# Designing a nanobody against E3J21_08740

The target is the putative regulatory protein E3J21_08740 from Chloroflexota, and the sequence used here may be one domain of it.

Target sequence: MKAELLHIGFGGAIAANRILAVVSPDSAPIRRLIRQAKEKGLAIDMTRGRKAKAAIFLDSGHIALAALQPETIVGRLRQQHERFES

The site combines largely hydrophobic strands, neighboring helices and loops that carry polar and charged side chains. The binder is a 123-residue nanobody.

Starting sequence: QVQLVETGGGLVQAGGSLRLSCVASGGTFSIIVVGWFRQAPGKERDFVAGIVSVGGDTYYQDSVKGRFTISRDNAKNTVYLQMNSLKPEDTAVYYCKALISPPPGSSDYESVWGRGTLVTVSS

The predicted pose of the binder on its target:
């Protein structure tokens, strides 16, 4: 069974069905969680060196960092869901 | 072993409200993130809302924004979904899913699904 990929810019993609939350990376609690994930080797930097605009929490414990706004990412998730249902 | 149990589902008329609860129990754990999902008949499970336990950051699917509110009570290991202005298209089995911190001596995070609670919105 093939997981659907969500494209998050700059050639990056993630498994859409693994996403638990998409939030801004800017708050101190989220930055701390990102640092902890980096220390455990669970951070996935998908920004290609640009400023991270979203932190994507995955059900594996990984946090993916993307240079797209959270709103854009969730809009793409909704769009993929609607196409799959047709 | 960690278990999630959803409660609060039921039959409600359009325009009505329900509050779902997701209670986590079973040993020593810390909840990192909780998401609510729903599955309508014949459809795949769809994301509804999520909350990060530390700091309480939330995010919502556009179709429920302004109508649904996710919240938490860390002392009770409980996450809530307040659903207002319900519509027939909100009819689904609602599931919570949690990312749980690893137990001592393990580096592996795990995720757990709840059993689901049925919400039926009649016109």
């Amino acid at each position: 069974m093939k997981a659907e990929l969500l494209h998050i810019g700059f050639g990056g993609a993630i498994a859409a069905n693994r996403i638990l939350a998409v939030v801004s990376p800017d708050s101190a609690p989220i930055r701390r969680l990102i640092r902890q994930a980096k220390e455990k080797g669970l951070a996935i930097d998908m920004t290609r060196g640009r400023k991270a605009k979203a932190a994507i929490f995955l059900d594996s414990g990984h946090i993916a960092l993307a240079a797209l706004q959270p709103e854009t990412i969730v809009g793409r998730l909704r769009q993929q869901h609607e196409r799959f249902e047709s | 072993q960690v278990q999630l149990v959803e409660t609060g589902g039921g039959l409600v008329q359009a325009g009505g409200s329900l509050r779902l609860s997701c209670v986590a129990s079973g040993g020593t754990f810390s909840i990192i993130v909780v998401g609510w999902f729903r599955q309508a008949p014949g459809k795949e499970r769809d994301f509804v809302a999520g909350i990060v336990s530390v700091g309480g950051d939330t995010y919502y699917q556009d179709s429920v924004k302004g109508r649904f509110t996710i919240s938490r009570d860390n002392a009770k290991n409980t996450v809530y979904l307040q659903m207002n202005s319900l519509k027939p298209e909100d009819t689904a089995v609602y599931y919570c899913k949690a990312l749980i911190s690893p137990p001592p001596g393990s580096s592996d995070y795990e995720s757990v699904w709840g059993r689901g609670t049925l919400v039926t919105v009649s016109s």

Residues are numbered sequentially along each chain, not by an antibody scheme. All structures and changes in binding are computed, not measured. Each candidate is built on the best design so far, called the parent, and is compared with it.

## Lys97Met and Ser111Tyr

Both swaps fall in CDR3. Lys97 lies against target Leu20 and forms a salt bridge with target Asp59, while Ser111 hydrogen bonds to that aspartate's backbone.

Relative to the parent, the pair is predicted to disfavor complex formation, and it is dropped. The candidate has no reliable pose. Methionine cannot form the salt bridge and tyrosine is much larger than serine, so either could be responsible.

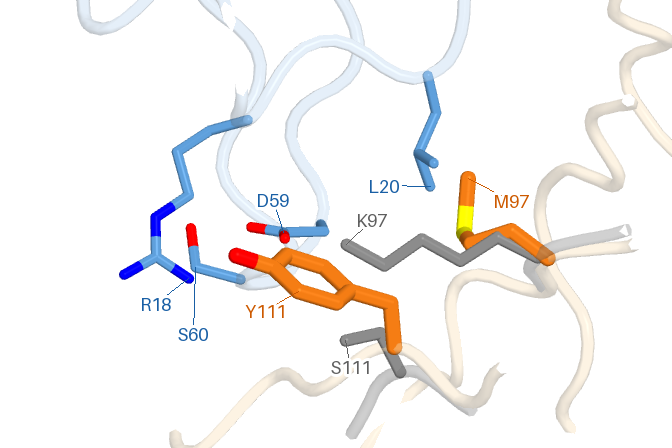
Lys97Met and Ser111Tyr overlaid on the parent's pose near target Leu20 and Asp59, with old side chains gray, new ones orange and target residues blue. Dashes in these pictures mark polar contacts in a single prediction; the text counts only contacts that most of the models share.

## Gly50Ile and Ser111Lys

Gly50, in CDR2, only grazes target Leu20. Ser111 holds its hydrogen bond to the backbone of target Asp59.

The predicted change in binding is a decrease, so the parent stays. No dependable pose emerges. Lysine might seem a natural partner for an aspartate, but it may be too long to replace serine's close backbone contact. Added bulk at position 50 is an equally plausible cause.

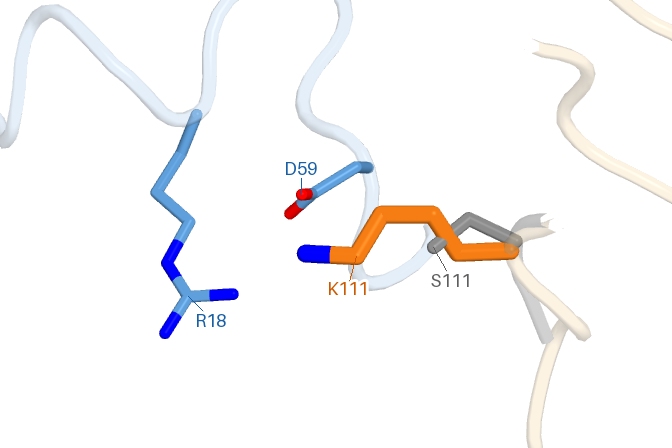
Ser111Lys overlaid on the parent's pose near target Arg18 and Asp59.

## Val33Ile and Ser111Asp

Val33, in CDR1, rests on target Leu20 and Phe57 and is lengthened by one carbon. Ser111, next to target Asp59, becomes acidic.

This variant shows reduced predicted binding and is set aside. Its placement on the target is uncertain. The two aspartates may repel each other, or isoleucine may overfill a snug hydrophobic contact.

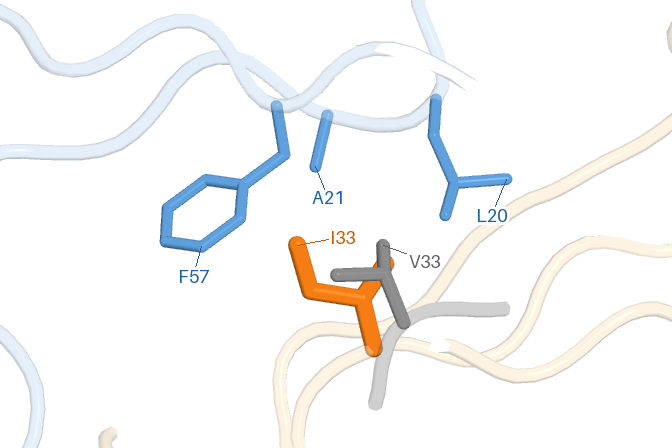
Val33Ile with target Leu20, Ala21 and Phe57.

## Gly55Asp and Tyr59Ala

In CDR2, Gly55 just brushes target Pro29. Tyr59 spreads across target Val22, Pro70, Glu71 and Val74 and hydrogen bonds to the Glu71 backbone.

Compared with the parent, these swaps are predicted to favor complex formation strongly, and the candidate becomes the new parent.

Asp55 hydrogen bonds to target Ser27 and sits against target Pro29 and Ile30, taking over the Ser27 and Ile30 contacts from binder Asp57. Ala59 keeps only target Val22. Aspartate is a good acceptor for a serine hydroxyl, and removing the ring may let the nanobody settle differently. This pair alone cannot apportion the gain.

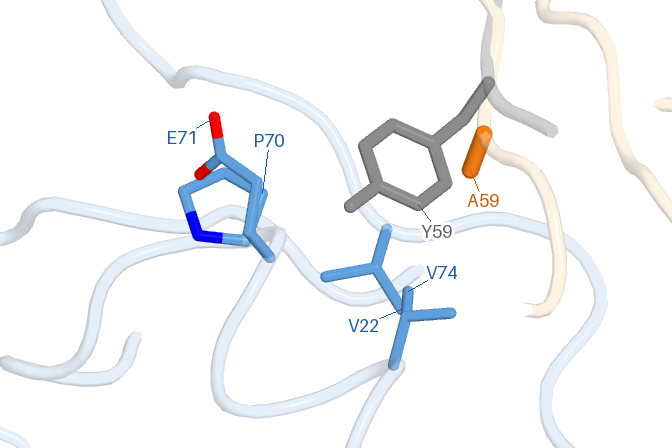
Tyr59Ala with target Val22, Pro70, Glu71 and Val74.

## Lys97Arg and Leu99Phe

Lys97 contacts target Leu20 and pairs with target Asp59. Nearby in CDR3, Leu99 lies against target Asp59 and Gly61.

The computed effect is a large decrease in binding, and neither swap is kept. The model cannot place the candidate reliably. Arginine preserves the charge and phenylalanine the hydrophobicity, but both are bulkier, which suggests that shape matters beside this target loop.

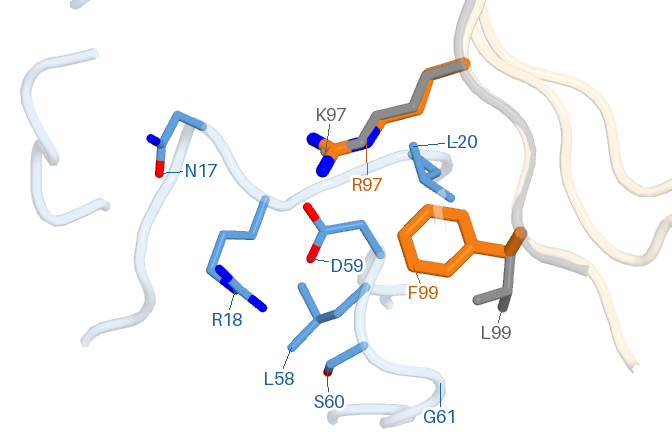
Lys97Arg and Leu99Phe overlaid on the parent's pose near target Leu20, Asp59, Ser60 and Gly61.

## Thr58Ala

Thr58, in CDR2, makes only glancing contact with target Val22 and Val23.

The Thr58Ala variant shows improved predicted binding and takes over as parent. Ala58 still skims target Val23 and gains no partner, so the contacts do not explain the improvement. A smaller side chain may help this stretch of CDR2 sit alongside the target strand.

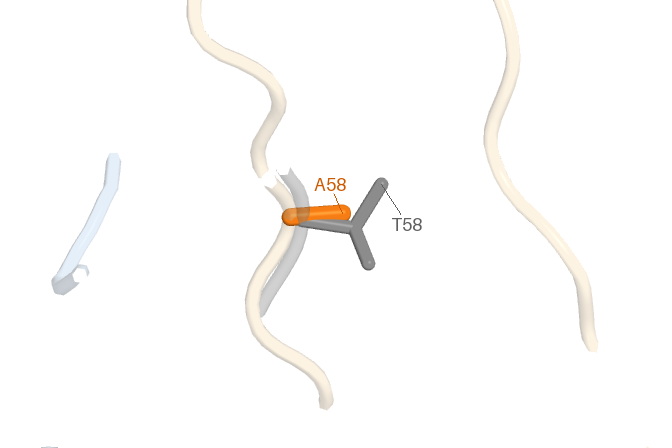
Thr58Ala, with no target residue close enough to be drawn.

## Ala59Tyr

Binder Ala59 touches only target Val22. This swap restores the original tyrosine while keeping Asp55 and Ala58.

Against the parent, tyrosine is predicted to disfavor complex formation strongly, so alanine stays.

Tyr59 reaches target Val22, Val23, Pro70 and Glu71, but its earlier hydrogen bond does not return. The parent's contact between framework Phe47 and target Leu77 also disappears. The ring may prop the framework away from that helix. This single swap shows that alanine is preferred in this background, although it touches less of the target.

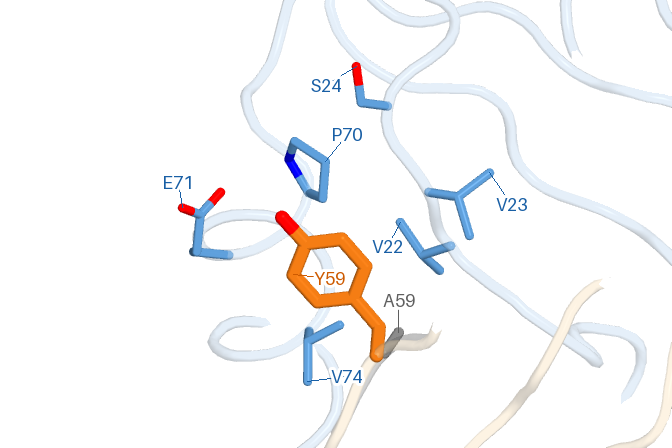
Ala59Tyr with target Val22, Val23, Pro70, Glu71 and Val74.

## Gly50Phe and Asp57Ser

Gly50 lightly touches target Leu20 and Ala21, and binder Asp57 now leans on target Val23.

The predicted change is a decrease in binding, and the parent is retained.

Phe50 lies along target Ala21, Val22 and Val23, and Ser57 keeps the Val23 contact. Binder Ile32 gains target Phe57 and binder Val33 gains target Ala21, but framework Phe47 again loses target Leu77. The ring appears to fit only by shifting the interface, though the two swaps are not separated here.

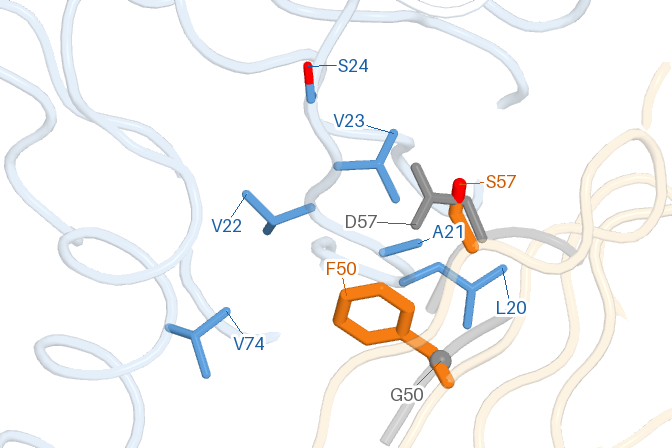
Gly50Phe and Asp57Ser with target Leu20, Ala21, Val22 and Val23.

## Gly50Ile

Isoleucine is now tried alone in place of Gly50, which sits at the edge of contact with target Leu20 and Ala21.

The variant shows greatly reduced predicted binding and is discarded. No trustworthy pose is found. Although the facing surface is hydrophobic, glycine's lack of a side chain probably lets the nanobody approach the strand closely.

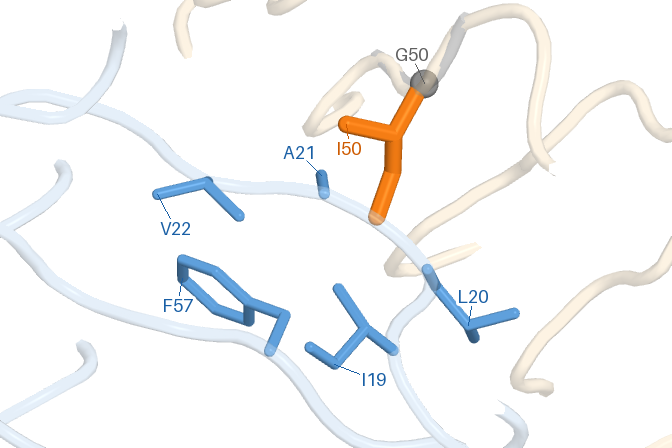
Gly50Ile overlaid on the parent's pose near target Leu20, Ala21, Val22 and Phe57.

## Gly50Arg and Val52Thr

Gly50, beside target Leu20 and Ala21, becomes large and charged. Val52, which nestles among target Val23, Ile30 and Phe57, trades a methyl for a hydroxyl.

Relative to the parent, the pair is expected to disfavor complex formation strongly and is not kept. Its pose is unresolved. Both swaps bring polarity to a hydrophobic patch, and arginine adds the bulk already suspected of causing trouble at position 50.

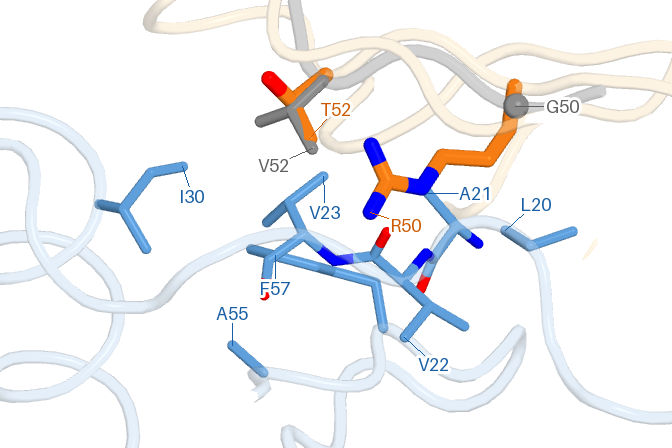
Gly50Arg and Val52Thr overlaid on the parent's pose near target Leu20, Val23, Ile30 and Phe57.

## Leu99Ser and Ser111His

Leu99 covers target Asp59 and Gly61, and Ser111 hydrogen bonds to the Asp59 backbone.

The modelled result is a large drop in binding, leaving the parent in place. There is no reliable structure to inspect. Serine probably gives up leucine's packing, while histidine may crowd the loop, and either could account for the loss.

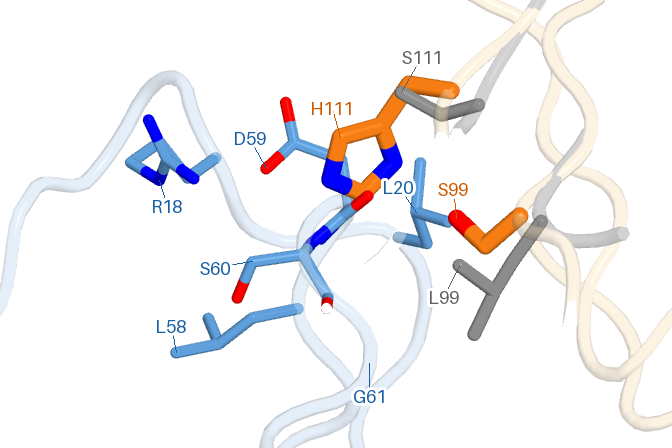
Leu99Ser and Ser111His overlaid on the parent's pose near target Asp59, Ser60 and Gly61.

## Gly50Glu and Tyr109Thr

Gly50 again changes beside target Leu20 and Ala21. Tyr109, in CDR3, hydrogen bonds to target Lys40 and rests on target Leu42 and Gly61.

This variant shows much weaker predicted binding and is dropped. It cannot be positioned with confidence. Threonine keeps a hydroxyl but probably lacks tyrosine's reach, and glutamate puts a charge against a nonpolar strand. Tyrosine's own contribution is not isolated.

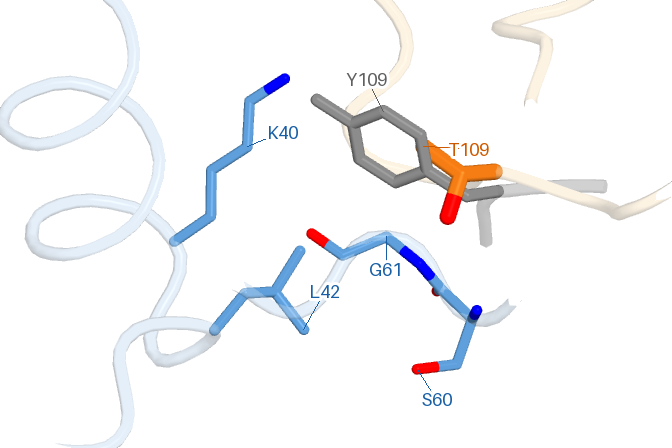
Tyr109Thr overlaid on the parent's pose near target Lys40, Leu42 and Gly61.

## Leu99Ile

Leu99, against target Asp59 and Gly61, is replaced by its isomer.

Compared with the parent, isoleucine is predicted to disfavor complex formation strongly, so leucine stays. No convincing pose results. Size and hydrophobicity hardly change, but the branch moves closer to the backbone. The position therefore seems to need leucine's particular shape, which also fits the losses in the pairs containing phenylalanine and serine.

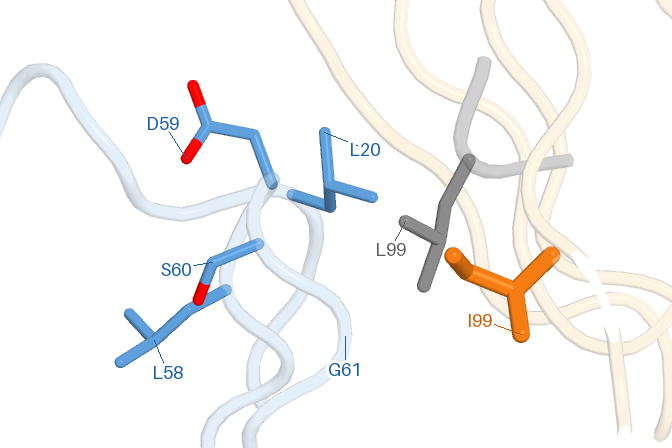
Leu99Ile with target Leu20, Leu58, Asp59, Ser60 and Gly61.

## Asp57Leu and Ala59Leu

Binder Asp57 and Ala59 contact target Val23 and Val22, respectively.

The predicted change for the two leucines is a large decrease in binding, and neither is carried forward.

Leu57 stays on target Val23, while Leu59 reaches target Val22, Pro70 and Val74. Framework Lys43 gains a salt bridge to target Glu85, but framework Phe47 loses target Leu77. The resemblance to Ala59Tyr points to bulk at position 59, although Leu57 may contribute.

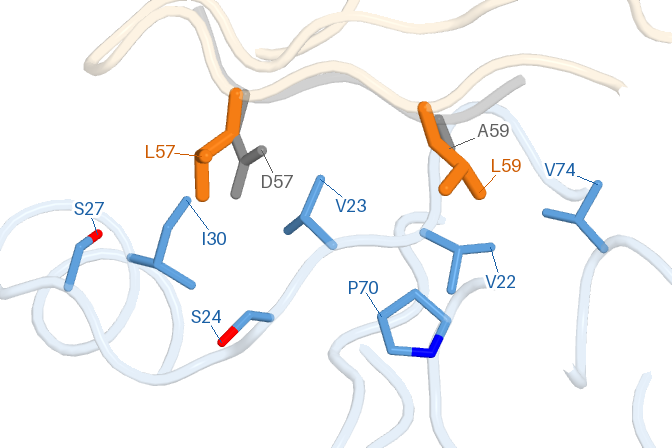
Asp57Leu and Ala59Leu with target Val22, Val23, Pro70 and Val74.

## Ser107Thr

Ser107 lies in CDR3 and has no persistent contact with the target.

The Ser107Thr variant shows essentially unchanged predicted binding, and the parent is kept. Threonine finds no steady partner either, so its extra methyl probably has little to act on.

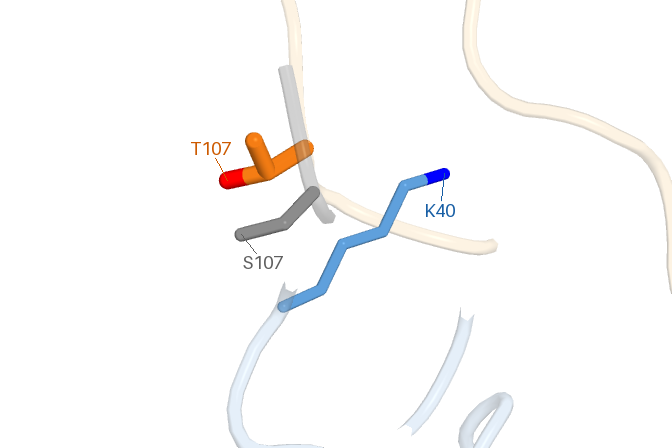
Ser107Thr with target Lys40.

## Asp57Ser and Glu110Arg

Binder Asp57 rests on target Val23. Glu110, in CDR3, has no lasting target contact, and its swap reverses the charge.

Relative to the parent, the pair is predicted to favor complex formation, and both swaps are adopted.

Ser57 keeps target Val23, Arg110 just reaches target Asp59, and framework Lys43 forms a salt bridge with target Glu85. Removing two acidic side chains may suit a surface with a valine at one spot and an aspartate at the other. Neither swap is tested alone, and both Ser57 and the salt bridge also appear in candidates that lose, so the credit remains unassigned.

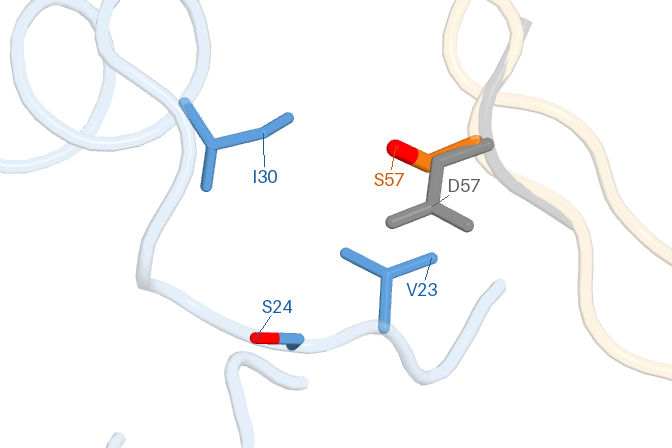
Asp57Ser with target Val23, Ser24 and Ile30.

## The resulting design

The best design carries Gly55Asp, Asp57Ser, Thr58Ala, Tyr59Ala and Glu110Arg. It is predicted to bind far better than the starting nanobody, and its interface is modelled with confidence.

Final sequence: QVQLVETGGGLVQAGGSLRLSCVASGGTFSIIVVGWFRQAPGKERDFVAGIVSVDGSAAYQDSVKGRFTISRDNAKNTVYLQMNSLKPEDTAVYYCKALISPPPGSSDYRSVWGRGTLVTVSS

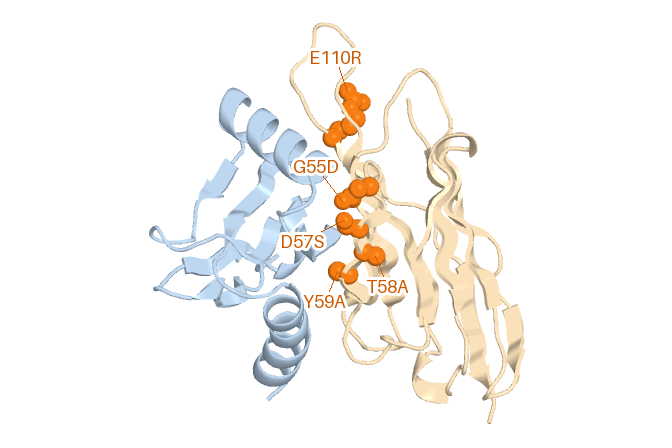
The whole final complex, with the target pale blue, the binder pale orange and side chains that differ from the start as orange spheres.

## What this target wants from a binder

The predictions favor compact hydrophobic side chains over the target's strands. Binder Val33 and Phe37 meet target Leu20, and binder Val52 fits among target Val23, Ile30 and Phe57. Beside them, binder Val54 covers target Pro29 and Leu33, and binder Asp55 accepts a hydrogen bond from target Ser27.

They also favor small residues along CDR2: Gly50, Ala58 and Ala59 each have support from a single swap, while Ser57 succeeds only as part of a pair. Bulk at binder positions 50 and 59 is best avoided. Where such candidates can be placed, they add local contacts but separate framework Phe47 from target Leu77. In the final model, that contact joins framework Asp46 on target His81 and framework Lys43 on target Glu85.

Around target Asp59 and Gly61, the predictions favor keeping the original CDR3 contacts: Lys97 for the salt bridge, Leu99 for shape, Ser111 for the backbone hydrogen bond and Tyr109 to reach target Lys40. Every candidate that alters one of these is predicted to bind worse, though only Leu99 is tested alone. Arg110 is compatible with this acidic spot, but its individual value is unknown.